# Shaping a minibinder against peptide synthetase 2

The target was peptide synthetase 2 from Streptomyces filamentosus, possibly a single domain of it.

Target sequence: MNPPEAVSTPSEVTAWITGQIAEFVNETPDRIAGDAPLTDHGLDSVSGVALCAQVEDRYGIEVDPELLWSVPTLNEFVQALMPQLADRT

Starting binder: QRKVSEEERREIALEMFQIILEFFREVRRGGLDDEEILEALESALSELKSIIEGFDDPEEYREFYDILDNFVKRAFDYLIERRRRRERRR

The two are predicted to dock like this:
Amino acid sequence: MNPPEAVSTPSEVTAWITGQIAEFVNETPDRIAGDAPLTDHGLDSVSGVALCAQVEDRYGIEVDPELLWSVPTLNEFVQALMPQLADRT
Amino acid sequence: QRKVSEEERREIALEMFQIILEFFREVRRGGLDDEEILEALESALSELKSIIEGFDDPEEYREFYDILDNFVKRAFDYLIERRRRRERRR
């Protein structure tokens, strides 16, 4: 029996992380552009580390904080996470 | 106007961020009371200060003091938000 996998899509992951970033920077989610540098939104380095811990808790993976600083944008961060999310199953 | 290598700065910051990540992992697991969270914060601060105490150059310290200050602010914001959620649960 092979039921379809319930897999988070890049769009769903982006939406959830956007909400977390908006909370950290006291903005509405529509102010968080996925193709802009994360620092343009006012996300400081420590909030970025806290975000990594939230992603770990949400998705049951380990997130290396270096990942967040090796990619410039939210969209690229999500793209880097997707292989780990696929492997967790 | 002197620059320390970007690689050295990144390595120091990543060490500090690893300590900060472990704090947030611990407090997000849940089950800690306020006293236990303060103990975890104190432990993380001690480790972070140990990293900074090894620097002789005040210019090297400034950006890492900013990381430390921001950590204190974010930990405090976490505690405030945690209390507000308990007070506004329904």

All structures and changes in binding described here were predicted by computation, not measured.

## Helix 3 and the salt bridges

Step 1, p.Phe71His, replaced a ring on binder helix 3 that rested against target Val46. The substitution rendered the binder far less potent in predicted binding, and the starting design remained the parent. The variant could not be placed reliably, but a smaller, polar ring would presumably cover a valine poorly.

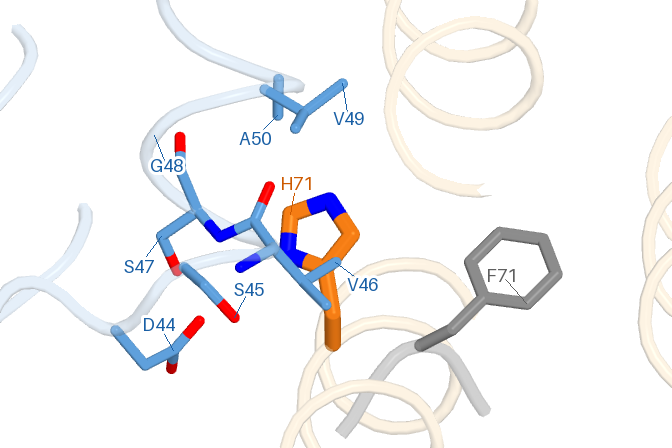
The p.Phe71His variant laid onto the parent's pose, with the old side chain gray, the new one orange, and target residues Asp44 to Ala50 blue. Dashes in these pictures mark polar contacts in a single prediction; a bond that most other predictions lack is treated as absent in the text.

In step 2, p.Arg25Asn changed a helix 1 arginine that formed a salt bridge with target Glu56. Versus the parent, the variant was predicted to bind far worse. No trustworthy pose emerged, though a short, neutral amide could not have preserved that ion pair.

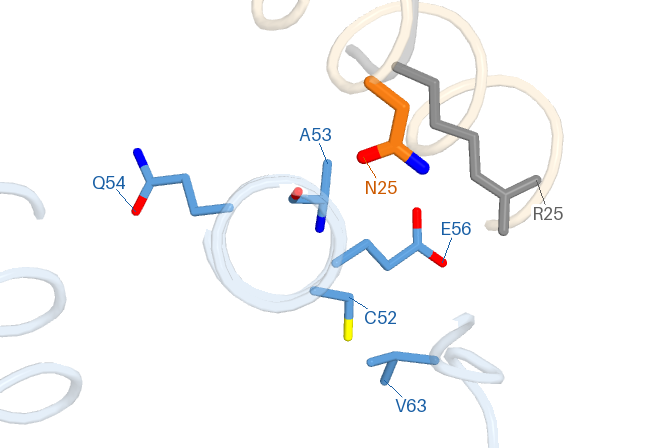
The p.Arg25Asn variant laid onto the parent's pose, near target Ala53 and Glu56.

Step 3, p.Arg74Met, replaced a helix 3 arginine that paired with target Asp44, lay against Val46 and hydrogen-bonded to Ser47. Modelled engagement of the target intensified greatly, and this variant became the parent. Methionine touched target Phe24, Val46 and Ser47, while binder Asn70 gained a hydrogen bond to target Asp44 and binder Phe17 traded target Trp69 for Pro65. A flexible, apolar chain probably suited this patch, especially with the aspartate finding another partner.

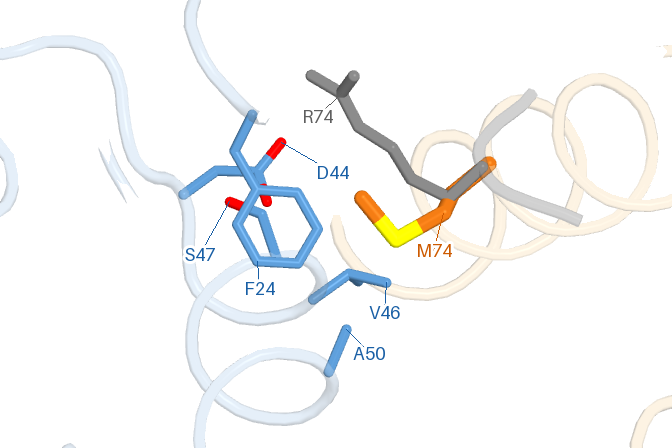
The p.Arg74Met site with target Phe24, Asp44, Val46 and Ser47.

## Around target Val46 and Pro65

Step 4, p.Phe17Leu, removed a helix 1 ring that spanned target Ser45, Val49 and Pro65. Predicted affinity was far lower than that of the new parent. Leucine kept target Ser45 and Val49 but met Trp69 instead of Pro65, and binder Ile20 lost target Val49. The smaller side chain likely underfilled the site.

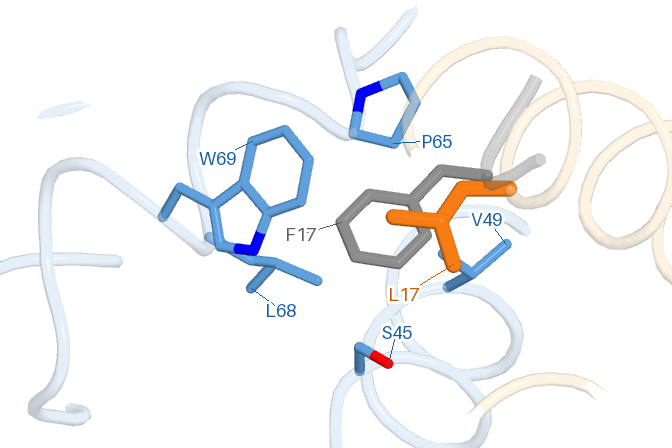
The p.Phe17Leu site among target Ser45, Val49, Pro65 and Trp69.

In step 5, p.Asn70Gln lengthened the helix 3 amide that hydrogen-bonded to target Asp44 and touched Val46. It seemed from the prediction that the variant bound less strongly than the parent. Glutamine retained only target Val46, which binder Phe71 no longer reached. The extra methylene may have carried the amide out of register with the aspartate.

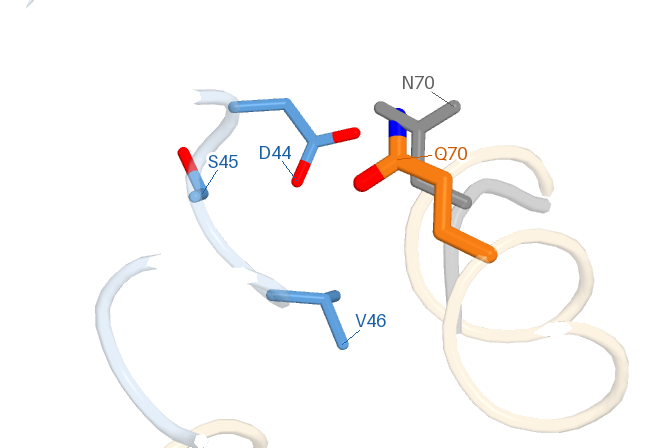
The p.Asn70Gln site beside target Asp44, Ser45 and Val46.

Step 6, p.Gln18Tyr, altered a helix 1 residue that merely grazed target Pro65. This made the binder far less potent in computed binding. Tyrosine leaned on target Pro65 and hydrogen-bonded to Asp64, but the salt bridge from binder Arg28 to target Asp57 disappeared. That loss may have outweighed the local gains.

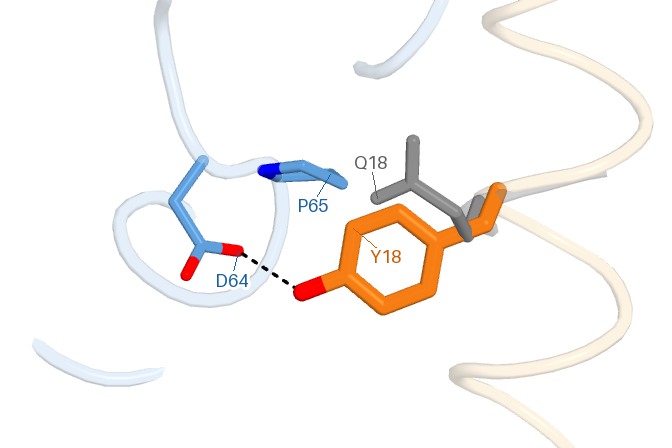
The p.Gln18Tyr site with target Asp64 and Pro65.

## Along helix 1

In step 7, p.Arg28Glu reversed the charge of a binder residue that lay across target Ala53 and Gln54 and paired with Asp57. Compared with the parent, the variant was expected to bind worse. Glutamate still touched target Ala53 but sat close to Asp57, and binder Glu81 also approached target Glu23. Repulsion in place of attraction was the likely cost.

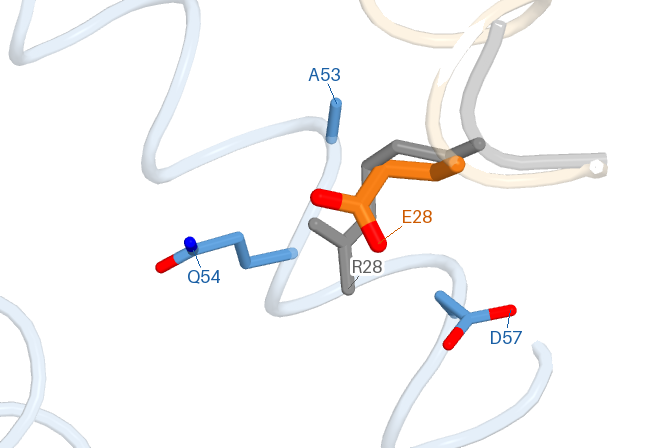
The p.Arg28Glu site facing target Ala53, Gln54 and Asp57.

Step 8, p.Glu6Gln, neutralized a residue early in helix 1 that only brushed target Trp69. Predicted engagement persisted essentially unchanged, and the parent was kept. Glutamine was just as peripheral, suggesting that this charge mattered little.

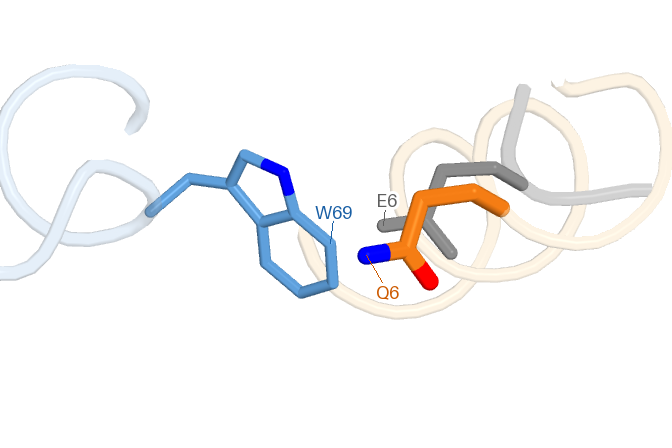
The p.Glu6Gln site near target Trp69.

Step 9, p.Leu14His, replaced a helix 1 leucine lying against target Glu66. Computed affinity was far lower than the parent's. Histidine hardly reached that glutamate, and binder Arg10 and Ala13 both lost target Trp69. A rigid, polar ring probably seated this stretch of helix less well than an aliphatic chain.

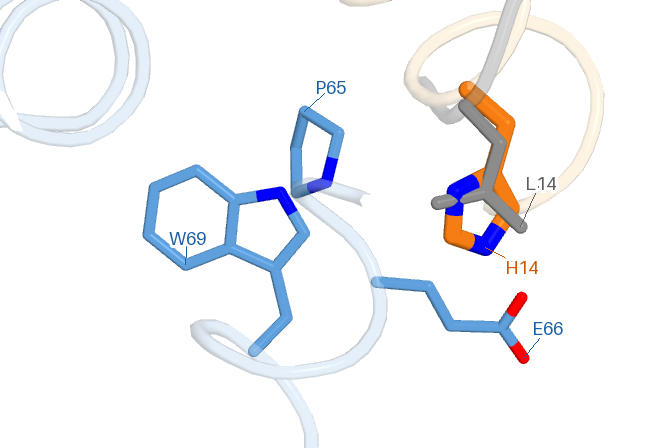
The p.Leu14His site with target Pro65, Glu66 and Trp69.

## The central patch and its polar rim

In step 10, p.Asn70Met put an apolar chain where the binder's asparagine had met target Asp44 and Val46. The modelled variant appeared to bind much less strongly than the parent. Methionine contacted target Val46 and Val49, but the bond to Asp44 was gone, as was the salt bridge from binder Arg10 to target Glu66. Both replacements of Asn70 thus pointed to the value of its hydrogen bond.

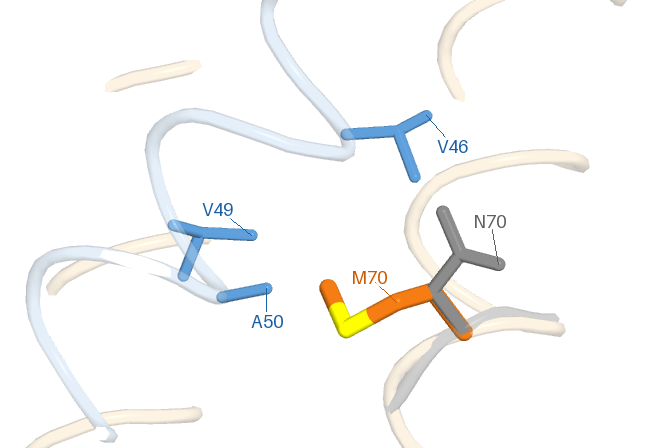
The p.Asn70Met site with the parent laid onto the new pose, near target Val46, Val49 and Ala50.

Step 11, p.Arg10Asp, replaced the helix 1 arginine that paired with target Glu66 and rested on Trp69. The substitution left the binder far less potent in predicted binding. Its placement was uncertain, but a short acid would plausibly repel the glutamate and offer the tryptophan little surface.

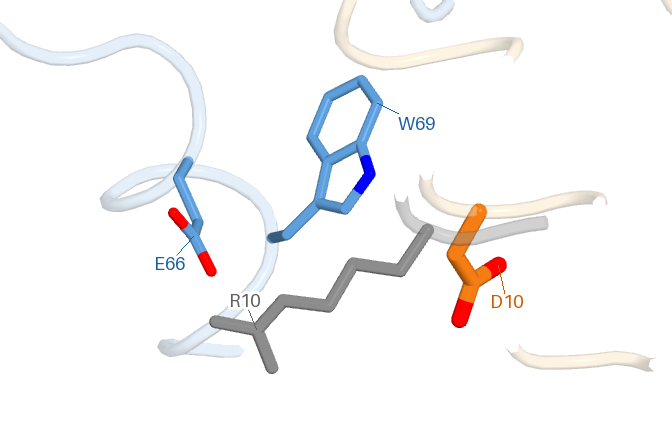
The p.Arg10Asp site beside target Glu66 and Trp69.

In step 12, p.Leu21Phe enlarged a helix 1 side chain nestled among target Val49, Cys52, Ala53 and Pro65. Against the parent, the variant was computed to bind far worse. There was no dependable pose to inspect, although the ring may have been too bulky for this hollow.

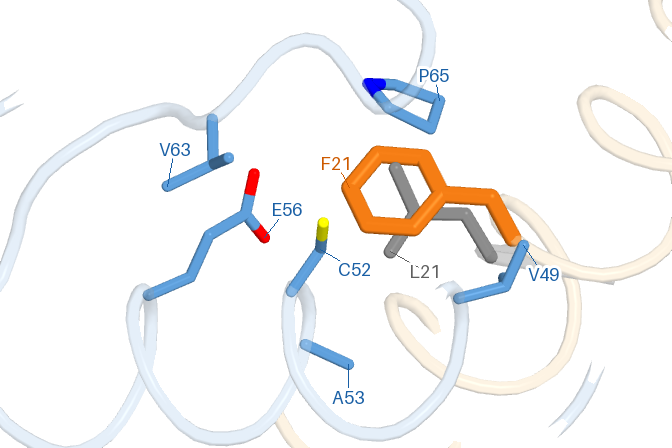
The p.Leu21Phe site among target Val49, Cys52, Ala53 and Pro65.

Step 13, p.Met74Ile, changed the binder methionine that touched target Phe24, Val46 and Ser47. Predicted engagement waned sharply. Isoleucine met target Val46 and Ala50 but lost Phe24 and Ser47, and contacts along helix 1 shifted. Hydrophobicity alone was apparently insufficient without methionine's unbranched reach.

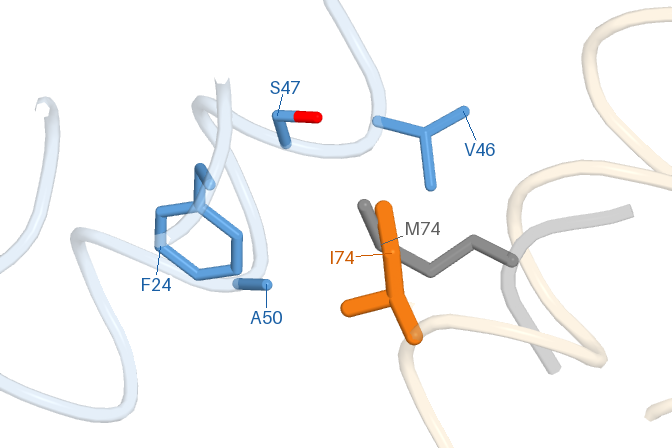
The p.Met74Ile site with target Phe24, Val46, Ser47 and Ala50.

In step 14, p.Ile67Val trimmed a helix 3 residue in glancing contact with target Ser45 and Val46. Predicted affinity was similar to the parent's, and the substitution was not carried forward. Valine skimmed the same residues, so the missing carbon had probably contributed little.

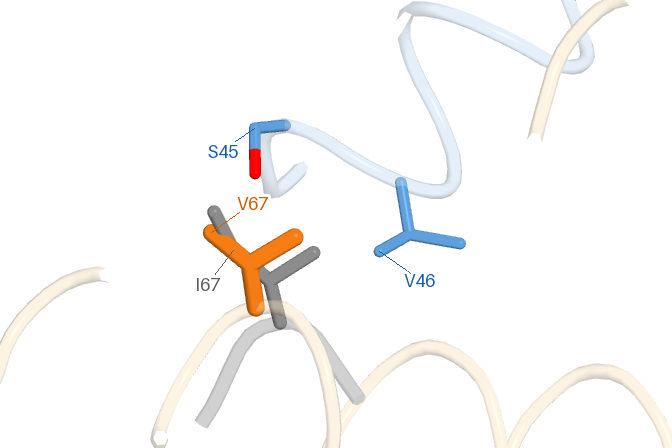
The p.Ile67Val site near target Ser45 and Val46.

Step 15, p.Arg25Lys, exchanged the binder arginine paired with target Glu56 for another cation. In the prediction, the variant seemed to bind far less strongly than the parent. As with asparagine here, no reliable pose was found. Charge alone apparently did not suffice, perhaps because the site depended on arginine's reach and hydrogen-bonding geometry.

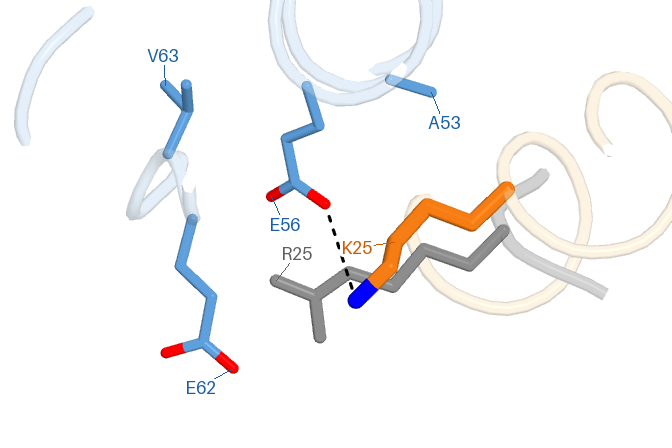
The p.Arg25Lys site with target Ala53, Glu56, Glu62 and Val63.

## The apolar face of helix 1

In step 16, p.Phe17Tyr added a hydroxyl to the binder ring that contacted target Ser45, Val49 and Pro65. This rendered the binder far less potent in modelled binding. Like leucine, tyrosine exchanged target Pro65 for Trp69, with which binder Arg10 and Ala13 lost contact. The site seemed closely matched to phenylalanine, accepting neither a smaller chain nor a longer, polar-tipped one.

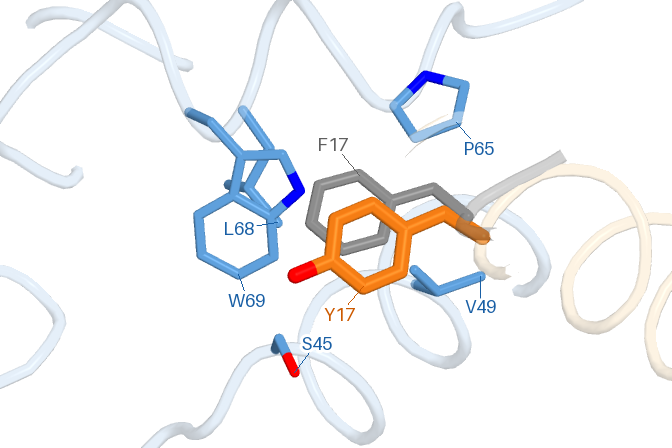
The p.Phe17Tyr site among target Ser45, Val49, Pro65 and Trp69.

Step 17, p.Phe24Trp, enlarged the binder ring covering target Val46, Val49 and Ala50. Relative to the parent, the variant was predicted to bind far worse. Tryptophan sat over target Ala50 and Ala53, away from the valines, while binder Ile20 and Phe71 both lost target Val46. The larger ring probably disturbed the packing around that valine.

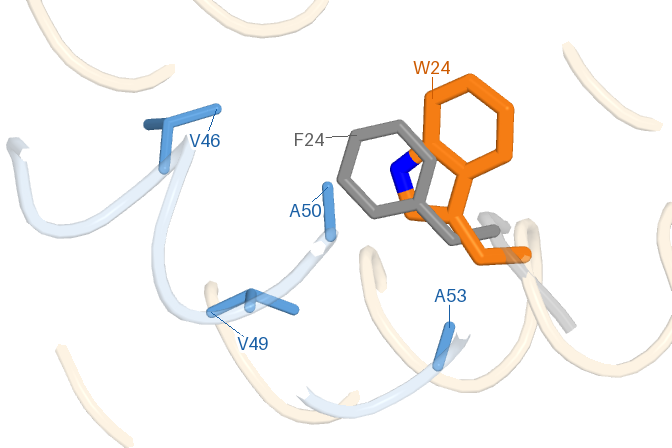
The binder's p.Phe24Trp site with target Val46, Val49, Ala50 and Ala53.

In step 18, p.Ile20Leu moved the branch point of a binder side chain touching target Val46 and Val49. Computed engagement intensified, and the variant became the parent. Leucine kept both valines, binder Arg28 settled against target Asp57 and binder Ile67 against target Ser45, though binder Leu21 lost target Cys52. The contacts did not clearly explain the gain, which may have reflected a better fit in shape.

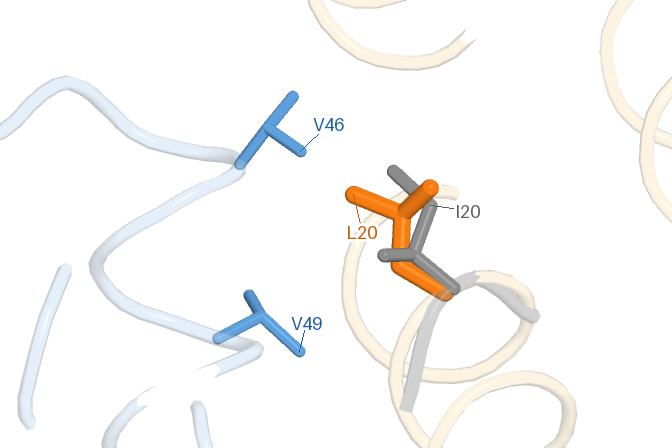
The p.Ile20Leu site facing target Val46 and Val49.

Step 19, p.Leu14Met, replaced the binder leucine resting on target Glu66. Expected affinity was similar to that of the new parent, which was retained. Methionine kept target Glu66 and reached Trp69, while binder Arg9 lost that tryptophan. Set beside the histidine result, this suggested that either flexible apolar chain could serve here.

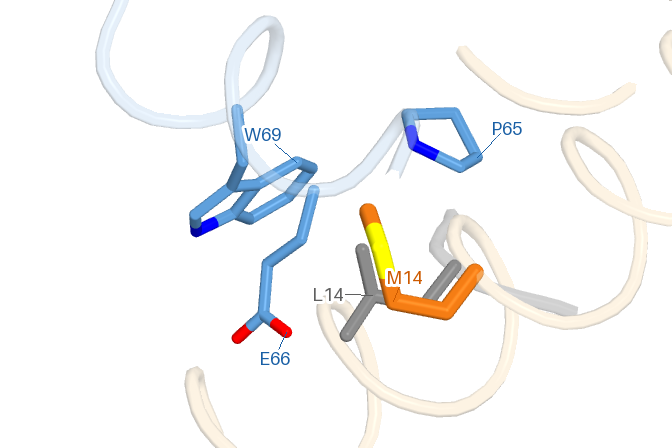
The p.Leu14Met site with target Pro65, Glu66 and Trp69.

## The whole interface

The best design carried p.Ile20Leu and p.Arg74Met. It was predicted to bind far better than the starting design, and its interface was modelled with confidence.

Final binder: QRKVSEEERREIALEMFQILLEFFREVRRGGLDDEEILEALESALSELKSIIEGFDDPEEYREFYDILDNFVKMAFDYLIERRRRRERRR

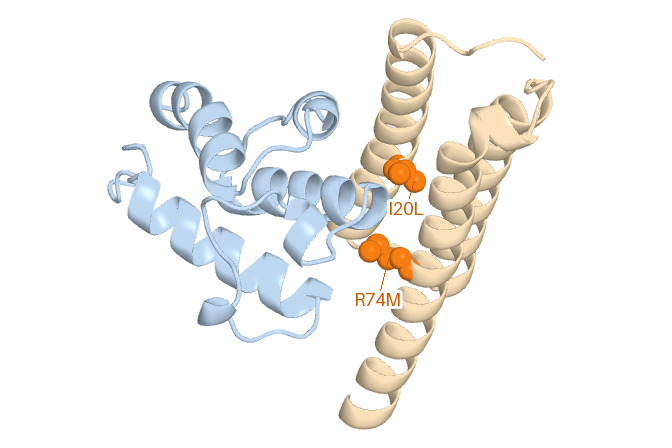
The final complex, with the target pale blue, the binder pale orange, and the side chains from p.Ile20Leu and p.Arg74Met as orange spheres.

The predictions favored a closely fitted apolar surface over target Val46, Val49, Ala50, Ala53 and Pro65. On binder helix 1, that meant phenylalanine at 17 and 24 and leucine at 20 and 21. On helix 3, it meant Phe71 against target Val46 and a flexible methionine at 74 reaching target Phe24, with the short amide of binder Asn70 bonding to target Asp44.

Around this core, they favored binder arginines at 10, 25 and 28, paired respectively with target Glu66, Glu56 and Asp57, and leucine or methionine at binder position 14. Binder positions 6 and 67 tolerated the conservative substitutions tried.

The changes to avoid, by these predictions, were acids facing the target's acidic rim, lysine or asparagine at 25, histidine at 14 or 71, larger aromatic side chains at 18, 21 or 24, leucine or tyrosine at 17, longer chains at 70, and arginine or isoleucine at 74. Matching the general chemistry was often not enough, and the length and shape of each side chain appeared to matter as well.